Student: The target is the DUF3219 domain-containing protein from Bacillales.

Target sequence: MVSKIILNDRVIQLRSYEEEKVNGFYKVSVIFDVTSKDYHDIATLLYNGTFDVKIPEKELMFRGTIYNYFTSITNLYEENQVGQYTLTLVEEKD

Starting binder sequence: SMLEEFVAFLREQKELLDRYEVDEVARRLRAFKDSPEVRSHLGEEAVRQTVLRIRRIIEDLKNASDDVIFHAKAALHQLIVFFENQAKEARQ

Tutor: The structures and the direction of each change in binding are computed predictions, with no measurement to confirm them.

Student: How does F82I fare in the starting binder?

Tutor: It is predicted to be severely damaging. The binder's F82, on helix 5, rests against the target's F70, and with isoleucine the binder has no reliable placement. A branched aliphatic side chain may be a poor substitute where aromatic rings meet. The starting design remains the template, the best design so far, on which each mutant is built.

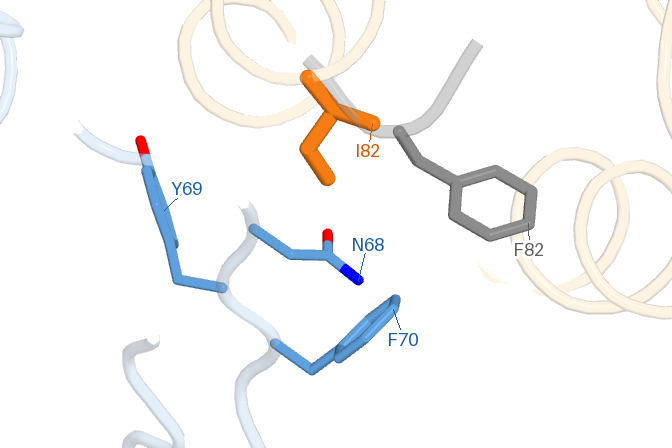
F82I is shown near the target's N68, Y69 and F70, with the old side chain gray, the new one orange and target residues blue. Each close-up shows one of several predicted models, with close polar atoms joined by dashes; the text counts only contacts that most of the models share.

Student: What about E89W?

Tutor: This mutant is far less likely to bind, by the model. E89 on helix 5 hydrogen-bonds to the target's Y67, whereas the tryptophan's contacts are uncertain. Losing the carboxylate acceptor or adding so much bulk could be responsible.

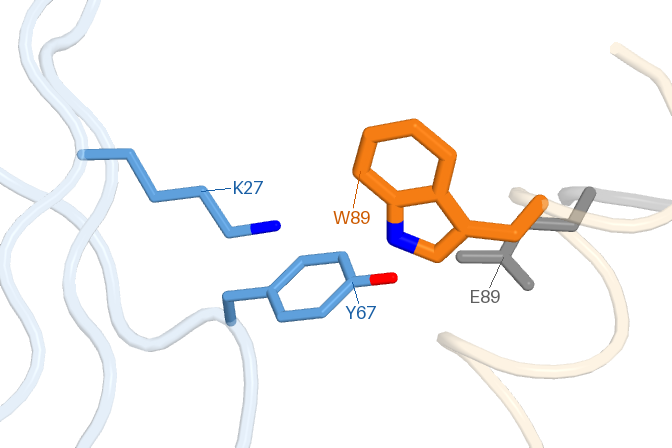
E89W is overlaid on the template's pose beside the target's K27 and Y67.

Student: And H77L?

Tutor: The model rates it highly damaging. H77 on helix 5 lies against the target's Y47 and Y69 and hydrogen-bonds to Y69. The mutant cannot be placed with confidence, perhaps because leucine offers those tyrosines neither a flat ring nor a polar atom.

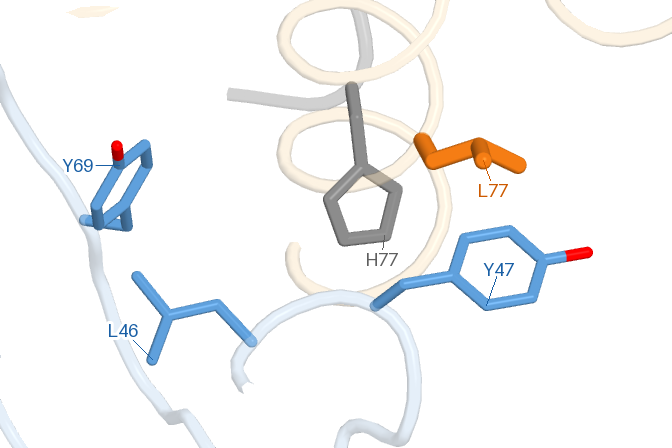
H77L appears with the target's L46, Y47 and Y69.

Student: What does F70Q do in the binder?

Tutor: It makes binding much less likely, by the model. The binder's F70, on helix 5, covers a helical patch formed by the target's Y39, H40 and A43. Glutamine may match that surface poorly, though no dependable complex emerges to show it.

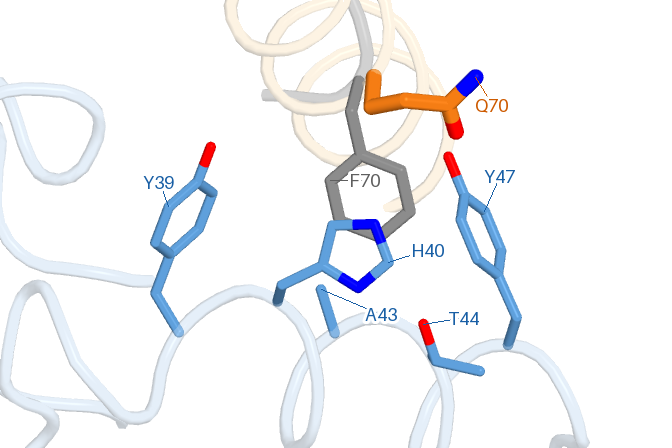
F70Q is superimposed on the template's pose near the target's Y39, H40 and A43.

Student: How about the pair R53D/V68W?

Tutor: Together they are predicted to be very damaging. R53 on helix 4 contacts the target's F70 and I73 and hydrogen-bonds to its T71 backbone, while V68 on helix 5 meets its Y77. The mutant's position is unresolved. Aspartate cannot donate as arginine does, and tryptophan might crowd the target's loop, but their effects cannot be separated here.

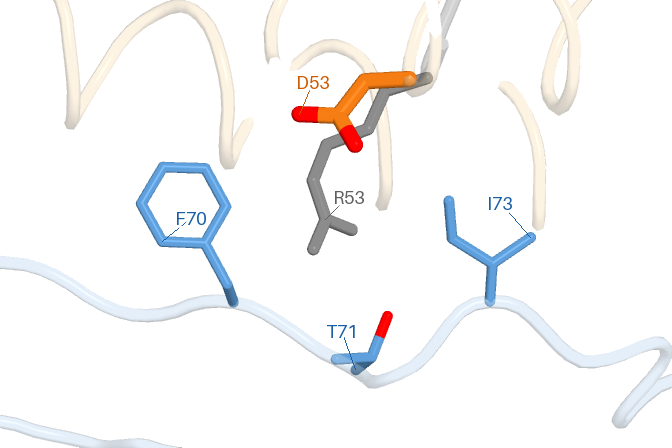
R53D is laid onto the template's pose by the target's F70, T71 and I73.

Student: What happens with L52H?

Tutor: Binding becomes less likely, by the model. L52 on helix 4 only grazes the target's I73, yet the mutant has no trustworthy pose. So faint a contact does little to explain the result.

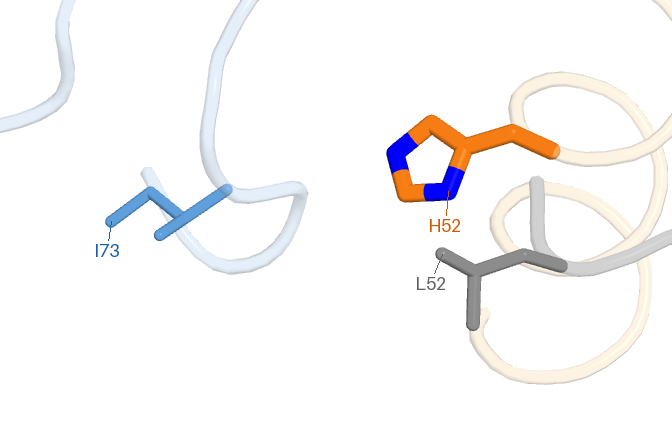
L52H is drawn beside the target's I73.

Student: And V81L?

Tutor: It is predicted to be strongly damaging. V81 on helix 5 lightly brushes the target's strand from I66 to Y69. Leucine leaves the binder's placement in doubt, which suggests that a light contact need not mean spare room.

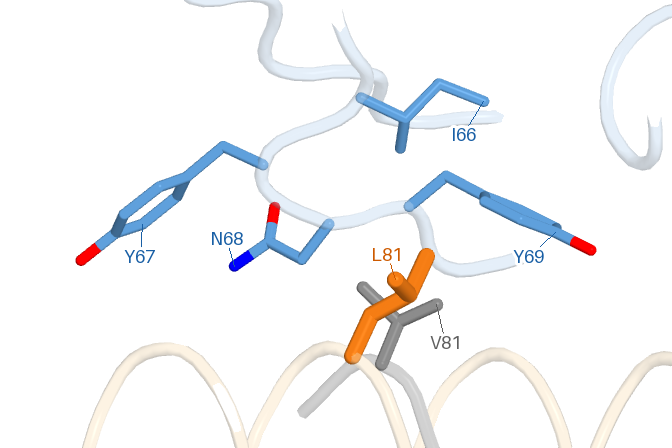
V81L is shown with the target's I66, Y67, N68 and Y69.

Student: How does Q78R turn out?

Tutor: By the model, it is far less likely to bind. Q78 on helix 5 sits against the target's Y69 and F70 and hydrogen-bonds to the backbone and side chain of its T71. Arginine's contacts cannot be assigned. An amide both donates and accepts, so the longer, donor-only arginine probably cannot reproduce that arrangement.

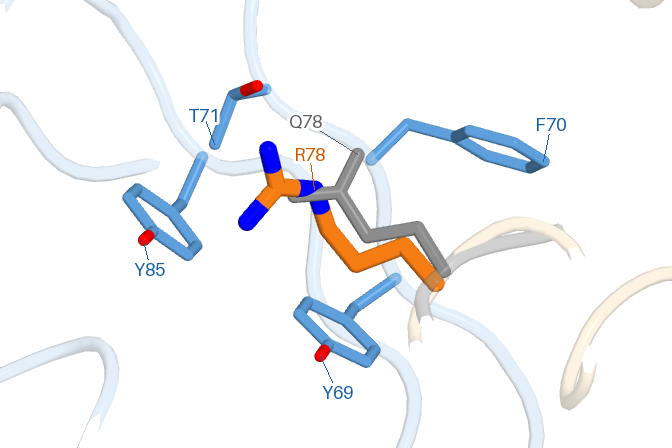
Q78R is overlaid on the template's pose among the target's Y69, F70, T71 and Y85.

Student: What is the prediction for N85Y?

Tutor: A heavily damaging effect. N85 on helix 5 nestles against the target's Y67 and hydrogen-bonds to its backbone. The mutant yields no credible complex, possibly because tyrosine is too large to approach the strand as a small amide does.

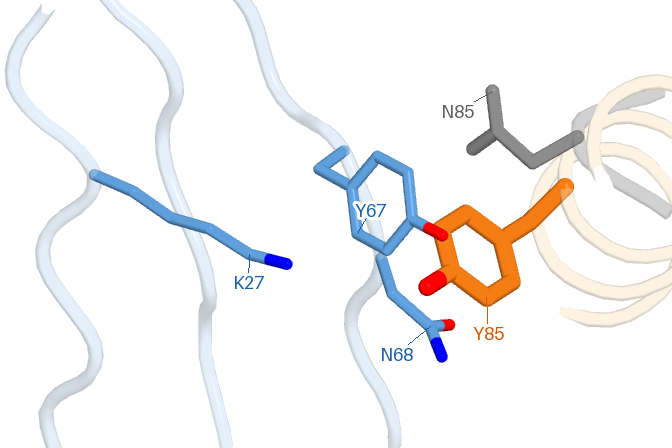
N85Y is placed on the template's pose near the target's K27, Y67 and N68.

Student: What about F70W in the binder?

Tutor: It is predicted to be damaging, though less so than F70Q. Phenylalanine's contacts with the target's Y39, H40 and A43 give way to an uncertain pose. Being aromatic seems insufficient here, so ring size or shape may matter.

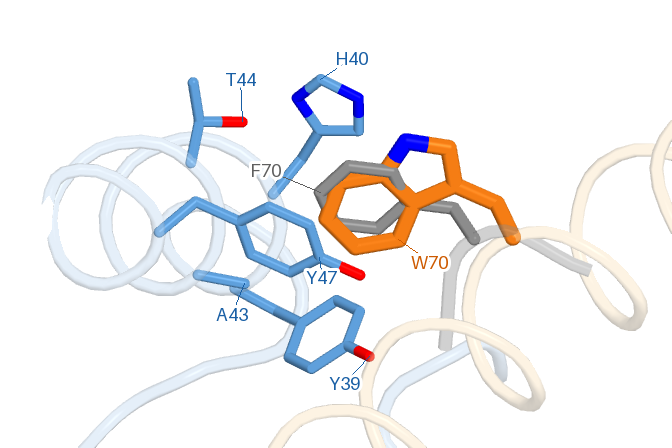
F70W appears beside the target's Y39, H40, A43, T44 and Y47.

Student: And R56N/F70R?

Tutor: This mutant is less likely to bind, by the model. R56 on helix 4 lies along the target's I73 and hydrogen-bonds to its N75 and Y77, while the binder's F70 covers the helical patch. Neither replacement can be located reliably. Shorter reach at 56 or the missing ring at 70 could contribute, but the contacts do not explain why this pair fares better than F70Q.

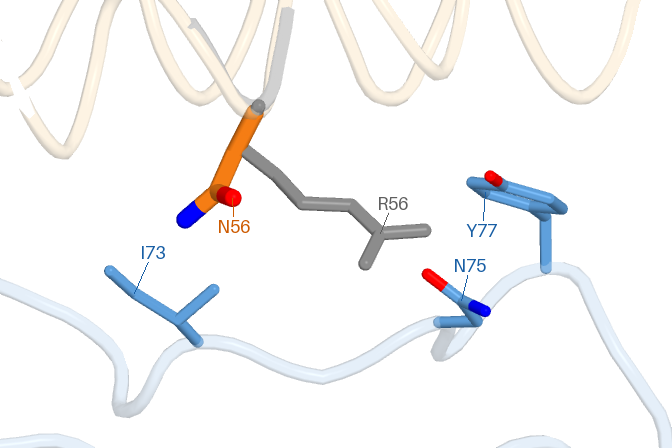
R56N is superimposed on the template's pose with the target's I73, N75 and Y77.

Student: What does R56K do?

Tutor: It is predicted to be highly advantageous, and this mutant becomes the template. Like arginine, lysine rests on the target's I73 and hydrogen-bonds to its N75 and Y77. Elsewhere, the binder's H71 gains a hydrogen bond to the target's T74 backbone. Since the partners at 56 are unchanged, lysine's smaller charged tip may simply fit this loop better.

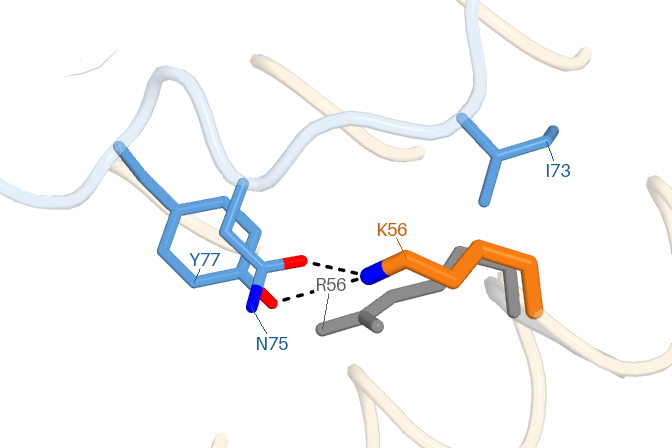
R56K is shown beside the target's I73, N75 and Y77.

Student: How does V81Y fare on that template?

Tutor: Binding is less likely, by the model. Valine only skims the target's I66, Y67 and N68, whereas tyrosine presses against its I66 and Y69 and hydrogen-bonds to its L46 backbone. As with leucine, accommodating a larger residue may carry a cost, here outweighing the new contacts. V81 stays.

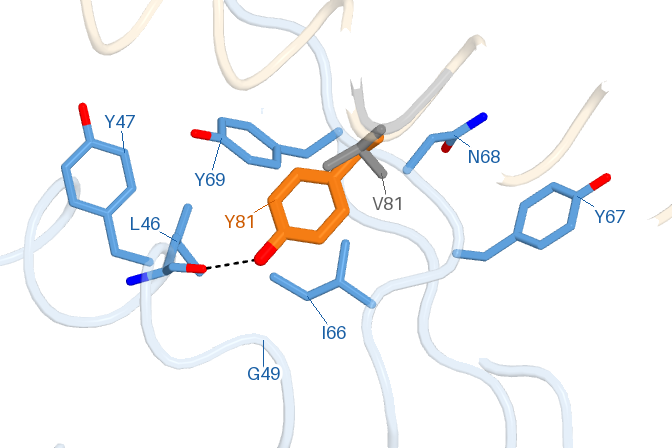
V81Y is drawn with target residues including L46, I66 and Y69.

Student: And D67W?

Tutor: The mutant is more likely to bind, by the model, so W67 joins K56 in the template. D67 on helix 5 hydrogen-bonds to the target's H40 and the backbone of its Y39. Tryptophan instead lies against the target's Y39, H40 and Y77 and bonds to the Y77 backbone, and its broad ring plausibly suits these aromatic neighbours. Meanwhile, the binder's H71 switches its hydrogen bond from the target's T74 backbone to Y39, and the binder's N85 loses its bond to the target's Y67 backbone.

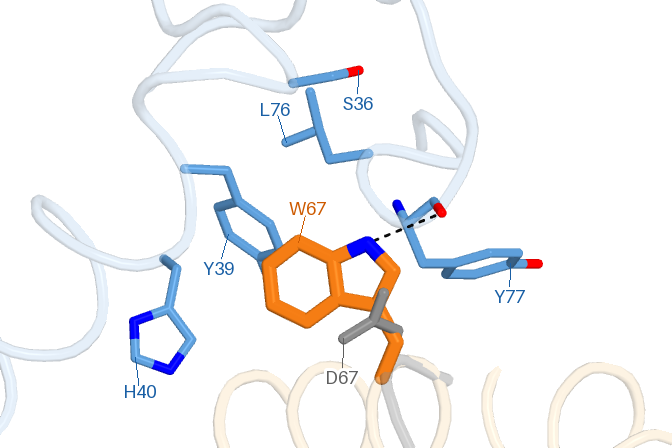
D67W appears among the target's S36, Y39, H40, L76 and Y77.

Student: What comes of A74G/E89D?

Tutor: The pair is predicted to be advantageous, and both helix 5 mutations enter the template. A74 has glancing contact with the target's Y39, Y47 and Y69, and glycine retains this with Y39 and Y47. D89 keeps glutamate's hydrogen bond to the target's Y67. The binder's H71 now contacts the target's L76 and trades its bond to Y39 for one to the Y77 backbone, while the binder's N85 regains its backbone bond. Smaller side chains may let the helix settle differently, but neither mutation can be credited alone.

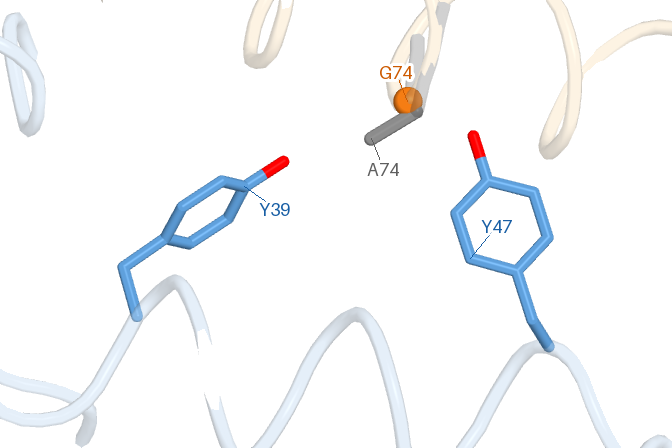
A74G is shown near the target's Y39 and Y47.

Student: How about L52F?

Tutor: The model finds it damaging, so leucine stays. Both side chains sit against the target's I73, but in the mutant the binder's H71 loses its contact with the target's L76 and its bond to the Y77 backbone. The ring may nudge the binder out of register with this loop.

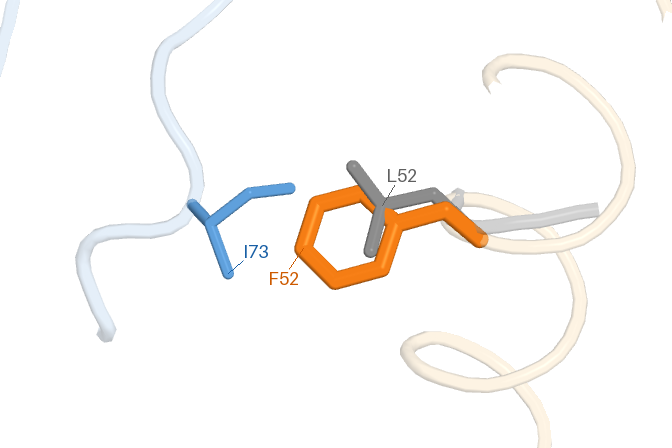
L52F appears next to the target's I73.

Student: What happens with K56L?

Tutor: It is much less likely to bind, by the model. Leucine still meets the target's I73 but cannot make lysine's hydrogen bonds to N75 and Y77. The binder's H71 also loses its hold on the target's L76 and Y77 backbone, and the binder's Q78 loses its bond to the target's T71 side chain. A new bond from the binder's G74 backbone to the target's Y47 does not compensate. Hydrophobic contact alone seems inadequate at 56.

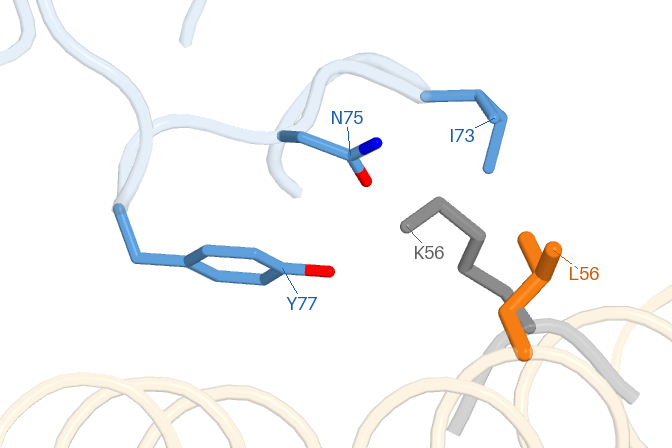
K56L is drawn with the target's I73, N75 and Y77.

Student: And R53V?

Tutor: That mutation is predicted to be severely damaging. In the template, R53 lies against the target's F70 and hydrogen-bonds to its T71 backbone, while the mutant has no convincing placement. Valine, like aspartate earlier, lacks arginine's reach and donor groups, which may be what this strand requires.

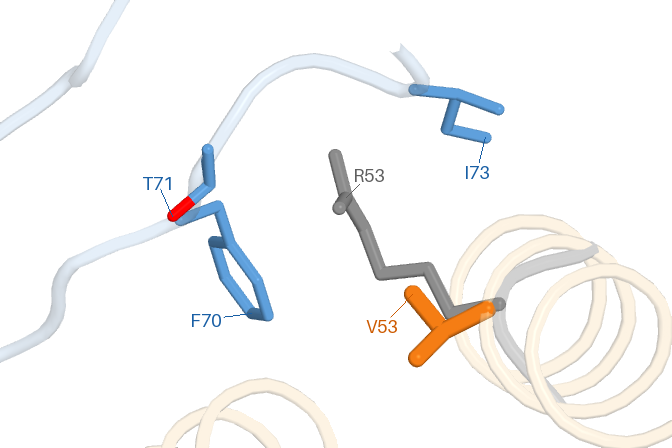
R53V is overlaid on the template's pose near the target's F70, T71 and I73.

Student: What about K14E/K56R?

Tutor: Binding is far less likely, by the model, and the template stands. K14 on helix 1 scarcely reaches the target's Y47, whereas glutamate hydrogen-bonds to it. Arginine at 56 keeps the contacts with the target's I73 and N75 but bonds to its T74 backbone in place of Y77. The binder's H77 also gains a bond to the target's Y69. The result agrees with the earlier preference for lysine at 56, though K14E may share the blame.

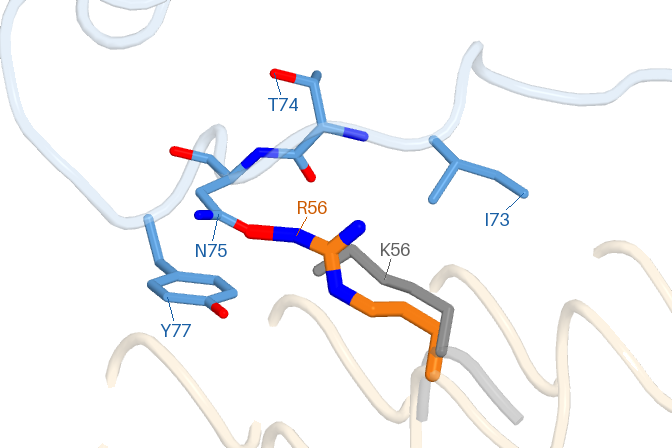
K56R is shown with the target's I73, T74, N75 and Y77.

Student: Which design is best overall?

Tutor: The one carrying R56K/D67W/A74G/E89D. By the model, it is far more likely to bind than the starting design, and its interface is predicted with confidence.

Final sequence: SMLEEFVAFLREQKELLDRYEVDEVARRLRAFKDSPEVRSHLGEEAVRQTVLRIRKIIEDLKNASDWVIFHAKGALHQLIVFFENQAKDARQ

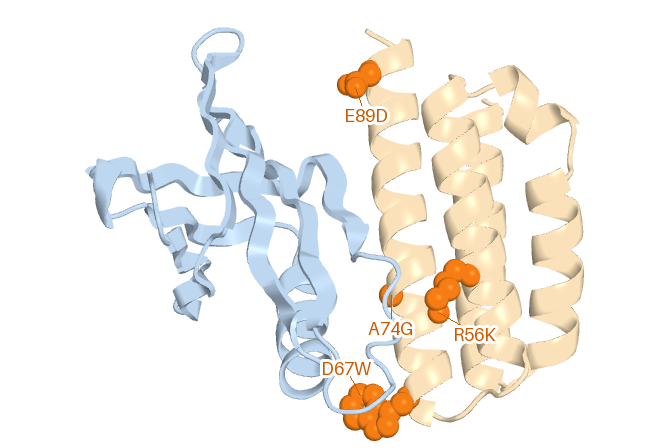
The whole final complex shows the target in pale blue, the binder in pale orange and the side chains that differ from the start as orange spheres.

Student: So what does this target want from a binder?

Tutor: The predictions favor an interface carried by helices 4 and 5. Facing the target's loop from I73 to Y77, they favor leucine at binder position 52 and especially lysine at 56, with its aliphatic stem and compact donor tip. The binder's D60, V68 and H71 also hold this loop, though none is mutated alone.

Along the target's strand from Y67 to T71, they favor binder side chains that hydrogen-bond to the backbone: arginine at 53 and amides at 78 and 85. The binder's F82 supplies a ring against the target's F70, and a carboxylate at 89 pairs with the target's Y67.

On the target's helical patch, they favor rings from the binder: phenylalanine at 70, histidine at 77 and tryptophan at 67, which rests on the target's H40 in the final complex. Valine is preferred at binder position 81, and glycine at 74 is supported only together with aspartate at 89.

The predictions argue against rings at binder position 52, extra bulk at 81, 85 or 89, and replacing the polar groups at 53, 56 or 77 with aliphatic ones. They also caution against trusting a new hydrogen bond by itself, since several mutants gain one and are still predicted to be less likely to bind.